# Recognizing a mixed polar and aromatic surface on methylmalonyl-CoA epimerase

A surface that mixes aromatic rings with charged groups poses a double problem: a binder must cover the nonpolar parts, yet offer new partners to any polar groups it cuts off from water. Here a 72-residue minibinder meets such a site on methylmalonyl-CoA epimerase from an unclassified gammaproteobacterium.

Target sequence: MKPSFPGVFQYAYFVDNIEQAATQFSTLLGAGPFFVAKHHKTEQFWYRNEPIEADVSYAFAYAGDAQIQLIEQHDETPSIYRDMFAPGTFGLHHVARLVEDYASAKGELSSAGFELACELHADGVWAAYFDTRSAIHCYTEVHSISDNILATFDRWRTANRDFEPGQSALFGTSRSN

Starting binder: MDEEEKELAKKIAKVLAKELEELLEKEDDPEVKAAIIYVLDFLYNIINGYSSPLVDYEDVIEGLEIVIKKLE

The predicted pose of the binder on its target:
């Protein structure tokens, strides 16, 4: 008897300002604390088969069992965010699944006719972003698993259990650069 | 960093991570917990040999200072 399917674990939003968005998600959804990776760099990155990596910052928090990702792009480099959102517009960009068999999960989406728009390797894990806008109105990320990333996500999720709106919602943002 | 320096950094990170995990289990203040988690994420990247996406050393130092102040 096995529960046997990876569900959606992350909801990722393209935003104009991470600090402001984190406050809104904290107030409205109880998301927090947010852990920020400013000007994120990957080990390997491809945008539509080119080694083109936009200058983005991320912030991650849990709201209960749902991981919220906030994404801010600092430059005009082509990206899956700029592909979806016109200048000055923002919103839900993708949902993500944790998958045990990364190659198989990618193959399922490719076989269903969706384009692999972006892929990256960082922190011992892989993530692939498929353009599923025609079907579900957002991108779909498949994210590989490692013991380290699962432990990291569990620490973030556990931090949300005692989080209350009005407490510090951000860490790592006040001293950028 | 040569291989001897990398191995020393991993050993130091493992010792610190163990102590911070124990502190995290006992801590009730959400700000201190977040600081501990931020530093732990950094230490585990060192232990695993990954390129760290959290490379702002000022933020790591700030996290450590919050933890140290709590222990006083």
């Amino acid at each position: 008897m096995k529960p046997s399917f990876p569900g959606v674990f992350q909801y990722a939003y393209f935003v104009d300002n991470i600090e402001q968005a984190a406050t809104q998600f904290s107030t409205l959804l109880g998301a927090g604390p947010f852990f920020v990776a400013k000007h994120h760099k990957t080990e390997q990155f491809w945008y539509r088969n080119e080694p083109i990596e936009a200058d983005v910052s991320y912030a991650f928090a849990y709201a209960g069992d749902a991981q919220i990702q906030l994404i801010e792009q600092h430059d005009e480099t082509p990206s899956i965010y700029r592909d979806m959102f016109a200048p000055g517009t923002f919103g839900l960009h993708h949902v993500a699944r944790l998958v045990e068999d990364y190659a198989s999960a990618k193959g399922e989406l490719s076989s269903a006719g969706f384009e692999l728009a972006c892929e990256l390797h960082a922190d011992g894990v892989w993530a692939a972003y498929f353009d599923t806008r025609s079907a579900i109105h957002c991108y779909t990320e498949v994210h590989s698993i490692s013991d380290n990333i699962l432990a990291t996500f569990d620490r973030w999720r556990t931090a949300n259990r005692d989080f209350e709106p009005g407490q510090s919602a951000l860490f790592g943002t006040s001293r950028s650069n | 960093m040569d291989e001897e320096e990398k191995e020393l950094a991993k050993k130091i990170a493992k010792v610190l991570a163990k102590e911070l995990e124990e502190l995290l289990e006992k801590e009730d203040d959400p700000e201190v917990k977040a600081a501990i988690i931020y530093v732990l994420d950094f230490l585990y990247n060192i232990i695993n040999g990954y390129s760290s996406p959290l490379v702002d050393y000022e933020d790591v130092i700030e996290g450590l200072e919050i933890v140290i102040k709590k222990l006083e």

All structures and effects on binding come from computation, not from measurement.

In the starting model, binder helix 2 lays Ala34, Ala35, Ile37 and Tyr38 over a patch that includes target Pro33, Phe35 and Phe171. Its Lys33 and Asp41 form salt bridges with target Asp162 and Arg155, respectively. The following loop meets target Asp123, and helix 3 runs beside target Lys38 and Gly172. Each trial modifies the baseline, the best design up to that point, and is compared with it.

## The helices facing target Asp162 and Phe171

Trial 1. In this binder, K33R with G63H is predicted to reduce binding sharply. Binder Lys33 originally pairs with target Asp162, while Gly63 grazes target Phe171. Arginine keeps the charge but changes its geometry, and histidine adds bulk. The variant has no reliable bound structure, so the cause remains open.

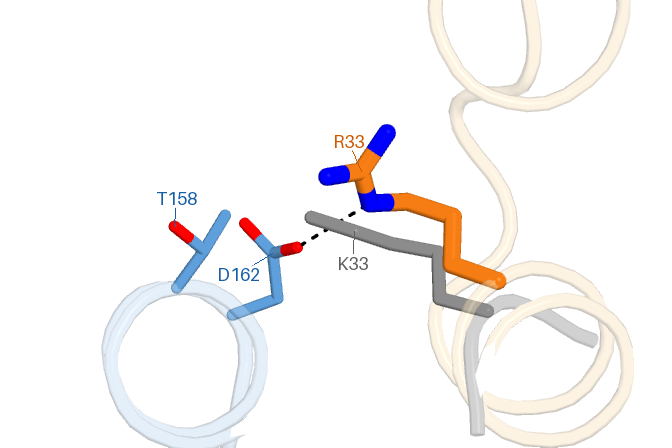
K33R near target Thr158 and Asp162, with the old side chain gray, the new one orange and target residues blue. These views use one predicted model apiece and draw its polar contacts as dashes; some don't hold up in repeat predictions, and the text doesn't count them.

Trial 2. Relative to the baseline, K33Y, A34I, A35W and L40N make the modelled interaction much weaker. The substitutions remove the charge facing target Asp162, enlarge both alanines on the aromatic patch and replace a leucine at the edge of target Arg155. Crowding is plausible, but the binder cannot be placed with enough certainty to tell.

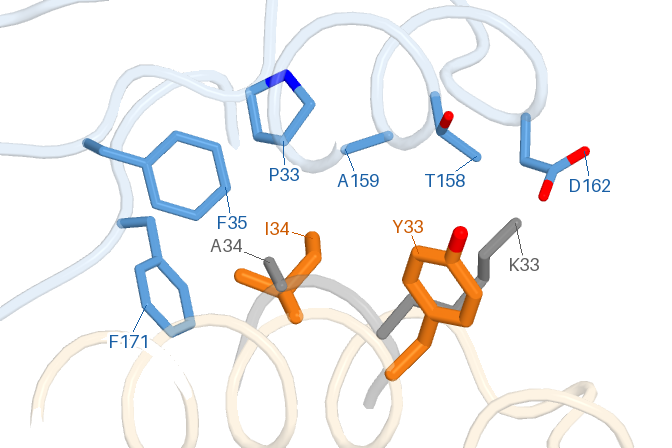
A34I and K33Y with target Pro33, Phe35, Asp162 and Phe171.

Trial 3. L24Q with A35S, set against the baseline, is computed to be about equivalent. Binder position 24 has no lasting contact in either form. Ser35 touches target Phe171 more lightly than alanine does, while binder Tyr38 gains packing on target Gly172, perhaps in compensation. The pair is not kept.

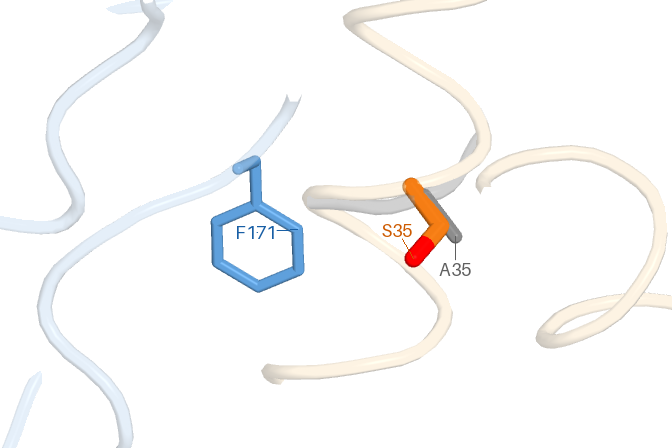
A35S beside target Phe171.

Trial 4. The change is E21I with E58L, and the predicted hold is far looser. Binder Glu21 and Glu58 only brush target Arg155 and Arg175, respectively, and the variant yields no dependable complex. Such light contacts do not explain the loss, although longer-range attraction to the arginines may matter.

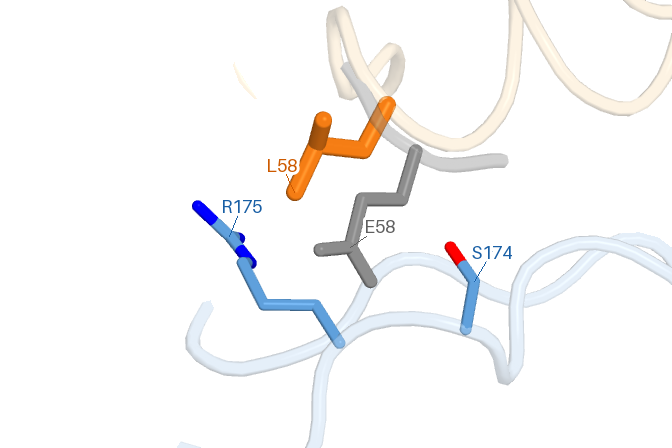
E58L near target Ser174 and Arg175.

Trial 5. If A34E and A35I are introduced, binding is expected to suffer badly. In the baseline, Ala34 rests on target Pro33 and Phe35, and Ala35 on target Phe171. Burying a carboxylate there could be costly, as could fitting a branched side chain, but the variant's placement is too uncertain to decide.

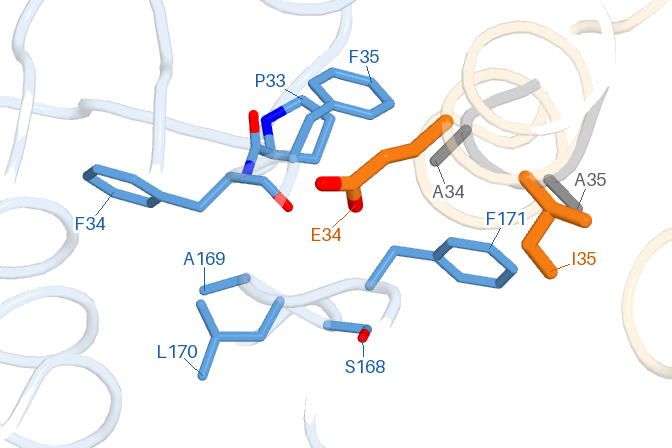
A34E and A35I, laid onto the earlier design's pose, with target Pro33, Phe35 and Phe171.

## The connecting loop and the polar rim

Trial 6. The variant with V32S, Y50S, L54I and D56N is a poorer binder in the prediction. Binder Tyr50 covers target Asp123, Gly124 and Asn148, whereas serine reaches only Asp123. Ile54 loses the leucine's packing on target Ala37, Asn56 loses faint contacts with target Lys38 and Arg175, and position 32 stays out of contact. The combined loss of coverage may be responsible.

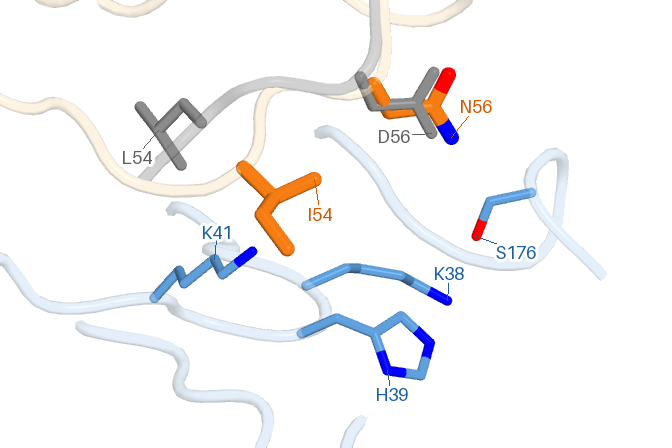
L54I and D56N near target Lys38, His39 and Lys41, with the old binder laid onto the new pose.

Trial 7. In this binder, K33Y with D56S reduces predicted binding. Tyr33 trades the salt bridge to target Asp162 for packing on target Thr158 and Ala159, and Ser56 makes no stable contact. Binder Tyr38 gains a hydrogen bond to the backbone of target Val36, but the new contacts apparently fail to repay the losses.

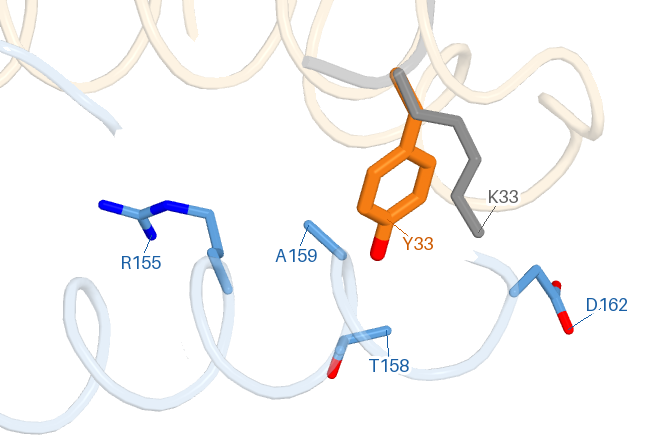
K33Y with target Arg155, Thr158, Ala159 and Asp162.

Trial 8. Relative to the baseline, still the starting design, Y50Q and P53S make the computed interaction much stronger. The old tyrosine and proline merely lean against target Asp123. Gln50 now hydrogen-bonds to its backbone, while Ser53 bonds to it through both side chain and backbone and also bonds to target His40. Binder Leu54 shifts from target Ala37 to Phe60 and Trp156.

Unlike proline, serine has a hydroxyl and a backbone NH to offer a carboxylate. Better polar pairing is thus a likely explanation, though neither substitution is tested alone. Both enter the baseline.

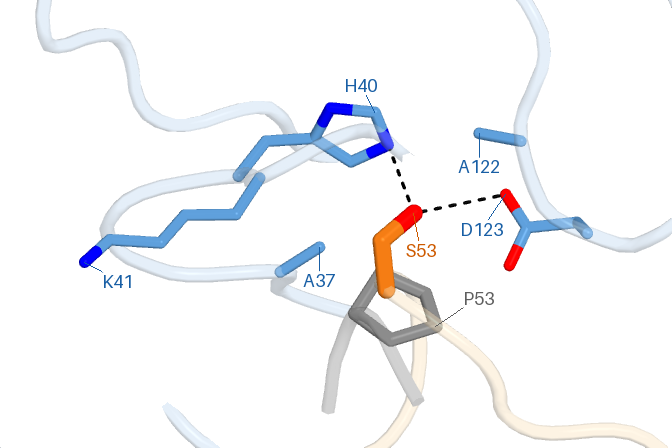
P53S with target Ala37, His40 and Asp123.

## The central helix and its flanks

Trial 9. D41S with D59E is far weaker than the new baseline in the model. Binder Asp41 forms a salt bridge with target Arg155 and a hydrogen bond with target Trp156; serine loses both and only skims target Thr152. Glu59 exchanges packing on target Gly172 for a salt bridge with target Lys38, and binder Glu21 picks up Arg155. These ion pairs seem unable to replace the original arrangement.

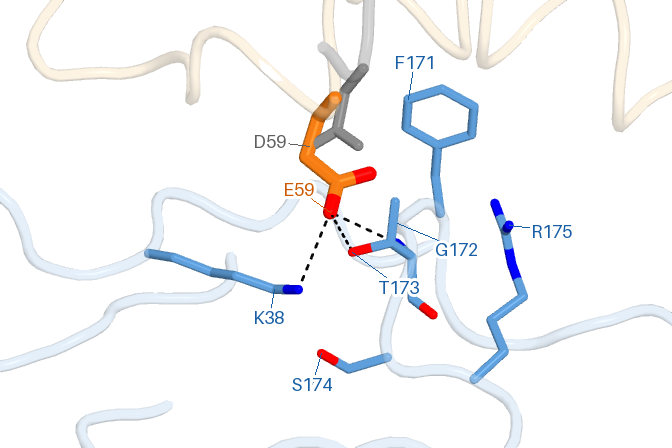
D59E with target Lys38, Gly172 and neighboring residues.

Trial 10. With E31I, A34M, L40Q and D59Y, the expected hold on the target is looser. Met34 leaves target Phe35 for Leu170 and Phe171, and Tyr59 leaves target Gly172 for Val36, Lys38 and Phe171. Ile31 makes only glancing contacts, and Gln40 stays against target Arg155. Elsewhere, binder Ile37 loses packing and Gln50 loses its bond to target Asp123, suggesting that the binder sits differently.

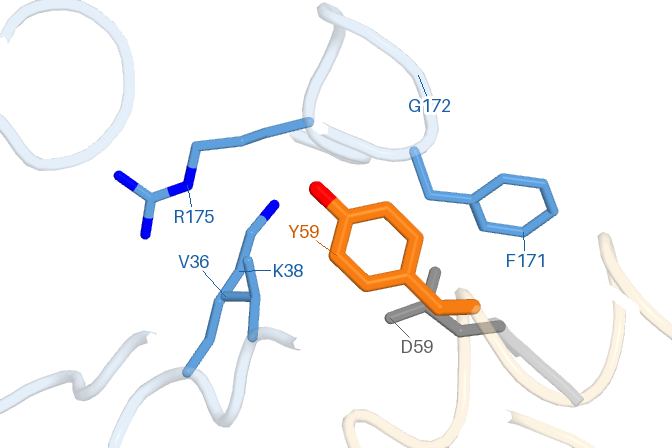
D59Y with target Val36, Lys38, Phe171 and Gly172.

Trial 11. Introducing A34R and N48S brings a large predicted impairment. Arg34 keeps target Pro33 and swaps Phe35 for Phe171, carrying a charge into a nonpolar patch. The shorter Ser48 gives up the asparagine's hydrogen bond and packing with target Asn148. Either change could be costly.

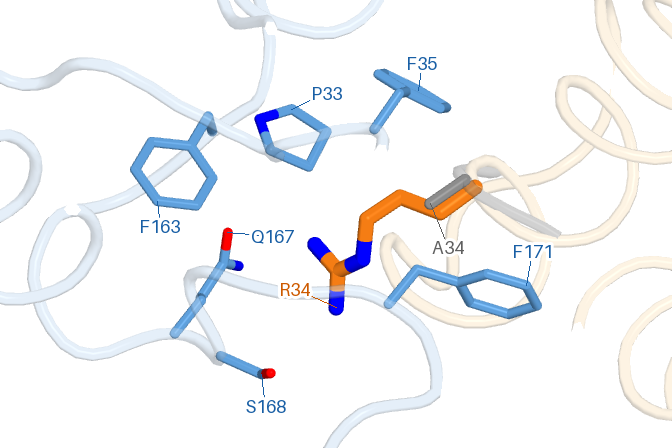
A34R among target Pro33, Phe35, Phe163 and Phe171.

Trial 12. For the V39L and S52Q variant, the computed verdict is an impaired binder. Position 39 has no persistent target contact before or after. Ser52 hydrogen-bonds to target Asp123, which glutamine scarcely touches. Binder Ser51 gains bonds to that aspartate, while Tyr44 loses packing on target Arg155, so the contacts give no single explanation.

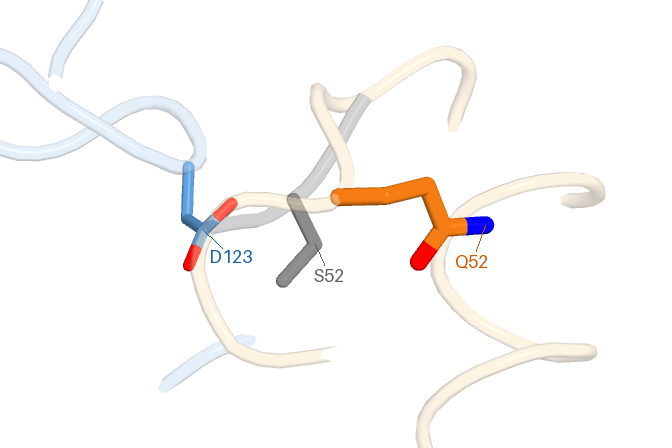
S52Q beside target Asp123.

## The target's C-terminal loop and adjoining patch

Trial 13. Together, S51F, S52N, E62Q and G63Q greatly reduce modelled binding. The two serines' hydrogen bonds to target Glu43 and Asp123 disappear, and both glutamines make only marginal contact with the target's C-terminal loop. Binder Ala35 and Tyr38 also lose their packing on target Phe171, so the damage may be spread across both regions.

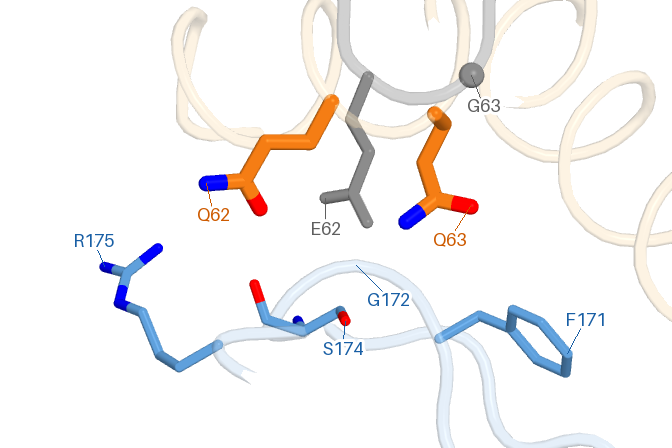
E62Q and G63Q with target Phe171, Gly172, Ser174 and Arg175.

Trial 14. Compared with the baseline, D59N and E62P make the predicted interaction far weaker. Asn59 retains little of the aspartate's packing on target Gly172, and Pro62 loses a faint contact with target Ser174. Removing two negative charges near target Lys38 and Arg175 may hurt, and proline may distort helix 3.

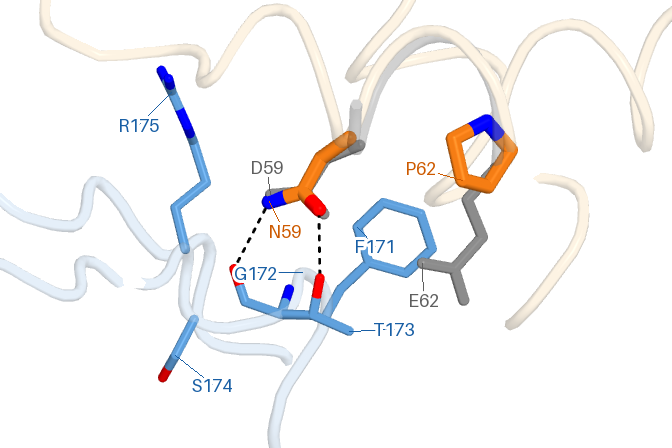
D59N and E62P along target residues Phe171 to Arg175.

Trial 15. E62Y with G63A comes out stronger than the baseline in the computation. The old glutamate and glycine hardly reach the target. Tyr62 now lies against target Phe171 and Arg175, and binder Ala63 and Ala34 also pack on Phe171. A ring and a methyl group plausibly shield this phenylalanine better, though their contributions are not separated. Both are carried forward.

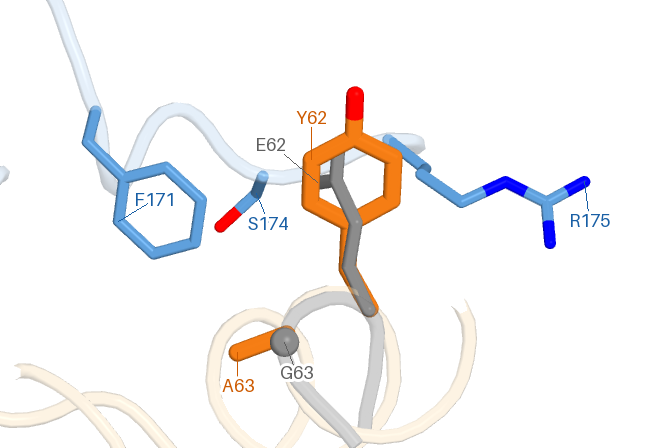
E62Y and G63A with target Phe171, Ser174 and Arg175.

Trial 16. The substitutions are L8E, A34F, V39L and S52Q, and the predicted hold is tighter. Where Ala34 meets target Phe35 and Phe171, Phe34 spans target Pro33, Ala159, Asp162, Phe163 and Phe171. Binder positions 8 and 39 remain off the interface, and position 52 only grazes target Asp123 in either form.

Because V39L and S52Q fared worse on an earlier baseline, the new ring is the likeliest source of the gain, although it is not isolated. It reaches target Ala159 and Phe163, on which neither methionine nor arginine packs from this position. All four substitutions are kept.

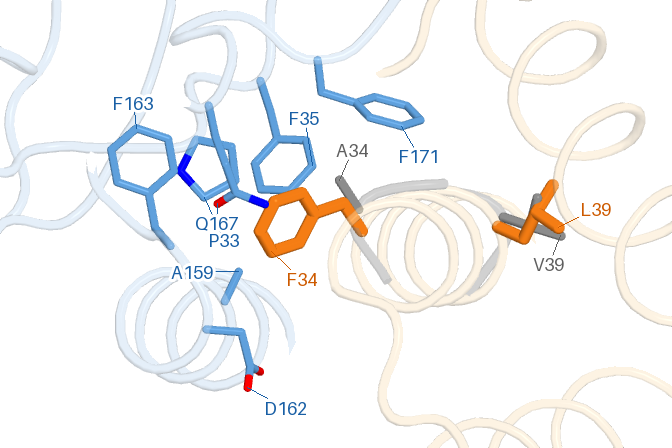
A34F and V39L with target Pro33, Ala159, Phe163 and Phe171.

## The interface as a whole

The best design is that of trial 16, which carries L8E, A34F, V39L, Y50Q, S52Q, P53S, E62Y and G63A. It is predicted to bind far better than the starting design, with a confidently modelled interface.

Final binder: MDEEEKEEAKKIAKVLAKELEELLEKEDDPEVKFAIIYLLDFLYNIINGQSQSLVDYEDVIYALEIVIKKLE

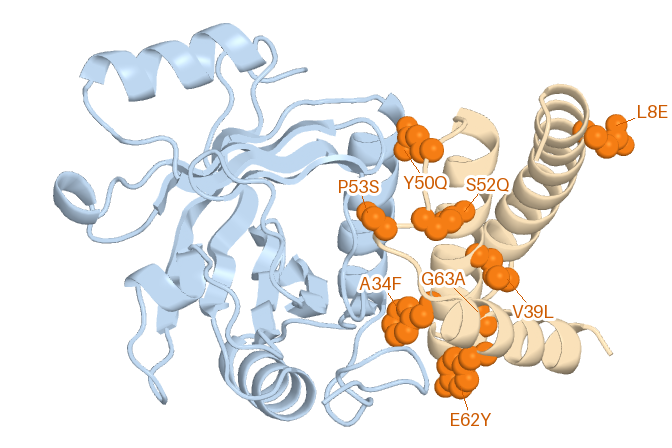
The final complex, with the target pale blue, the binder pale orange and side chains that differ from the start as orange spheres.

The predictions favor nonpolar cover around target Phe171, supplied by aromatic rings at binder positions 34, 38 and 62 and by small residues at 35 and 63. Around target His40, Glu43 and Asp123, they favor hydrogen-bonding groups: binder Gln50, Ser51 and Ser53, with Leu54 packed nearby on target Phe60 and Trp156. They also favor keeping binder Lys33 opposite target Asp162, Asp41 opposite target Arg155 and Trp156, Asn48 beside target Asn148, and Asp59 against target Gly172.

The cautions are less certain, since every trial combines substitutions. The predictions disfavor variants with a charge at binder position 34, bulk at 35 or 63, or proline in helix 3, as well as those that strip away the acidic residues facing the target's arginines.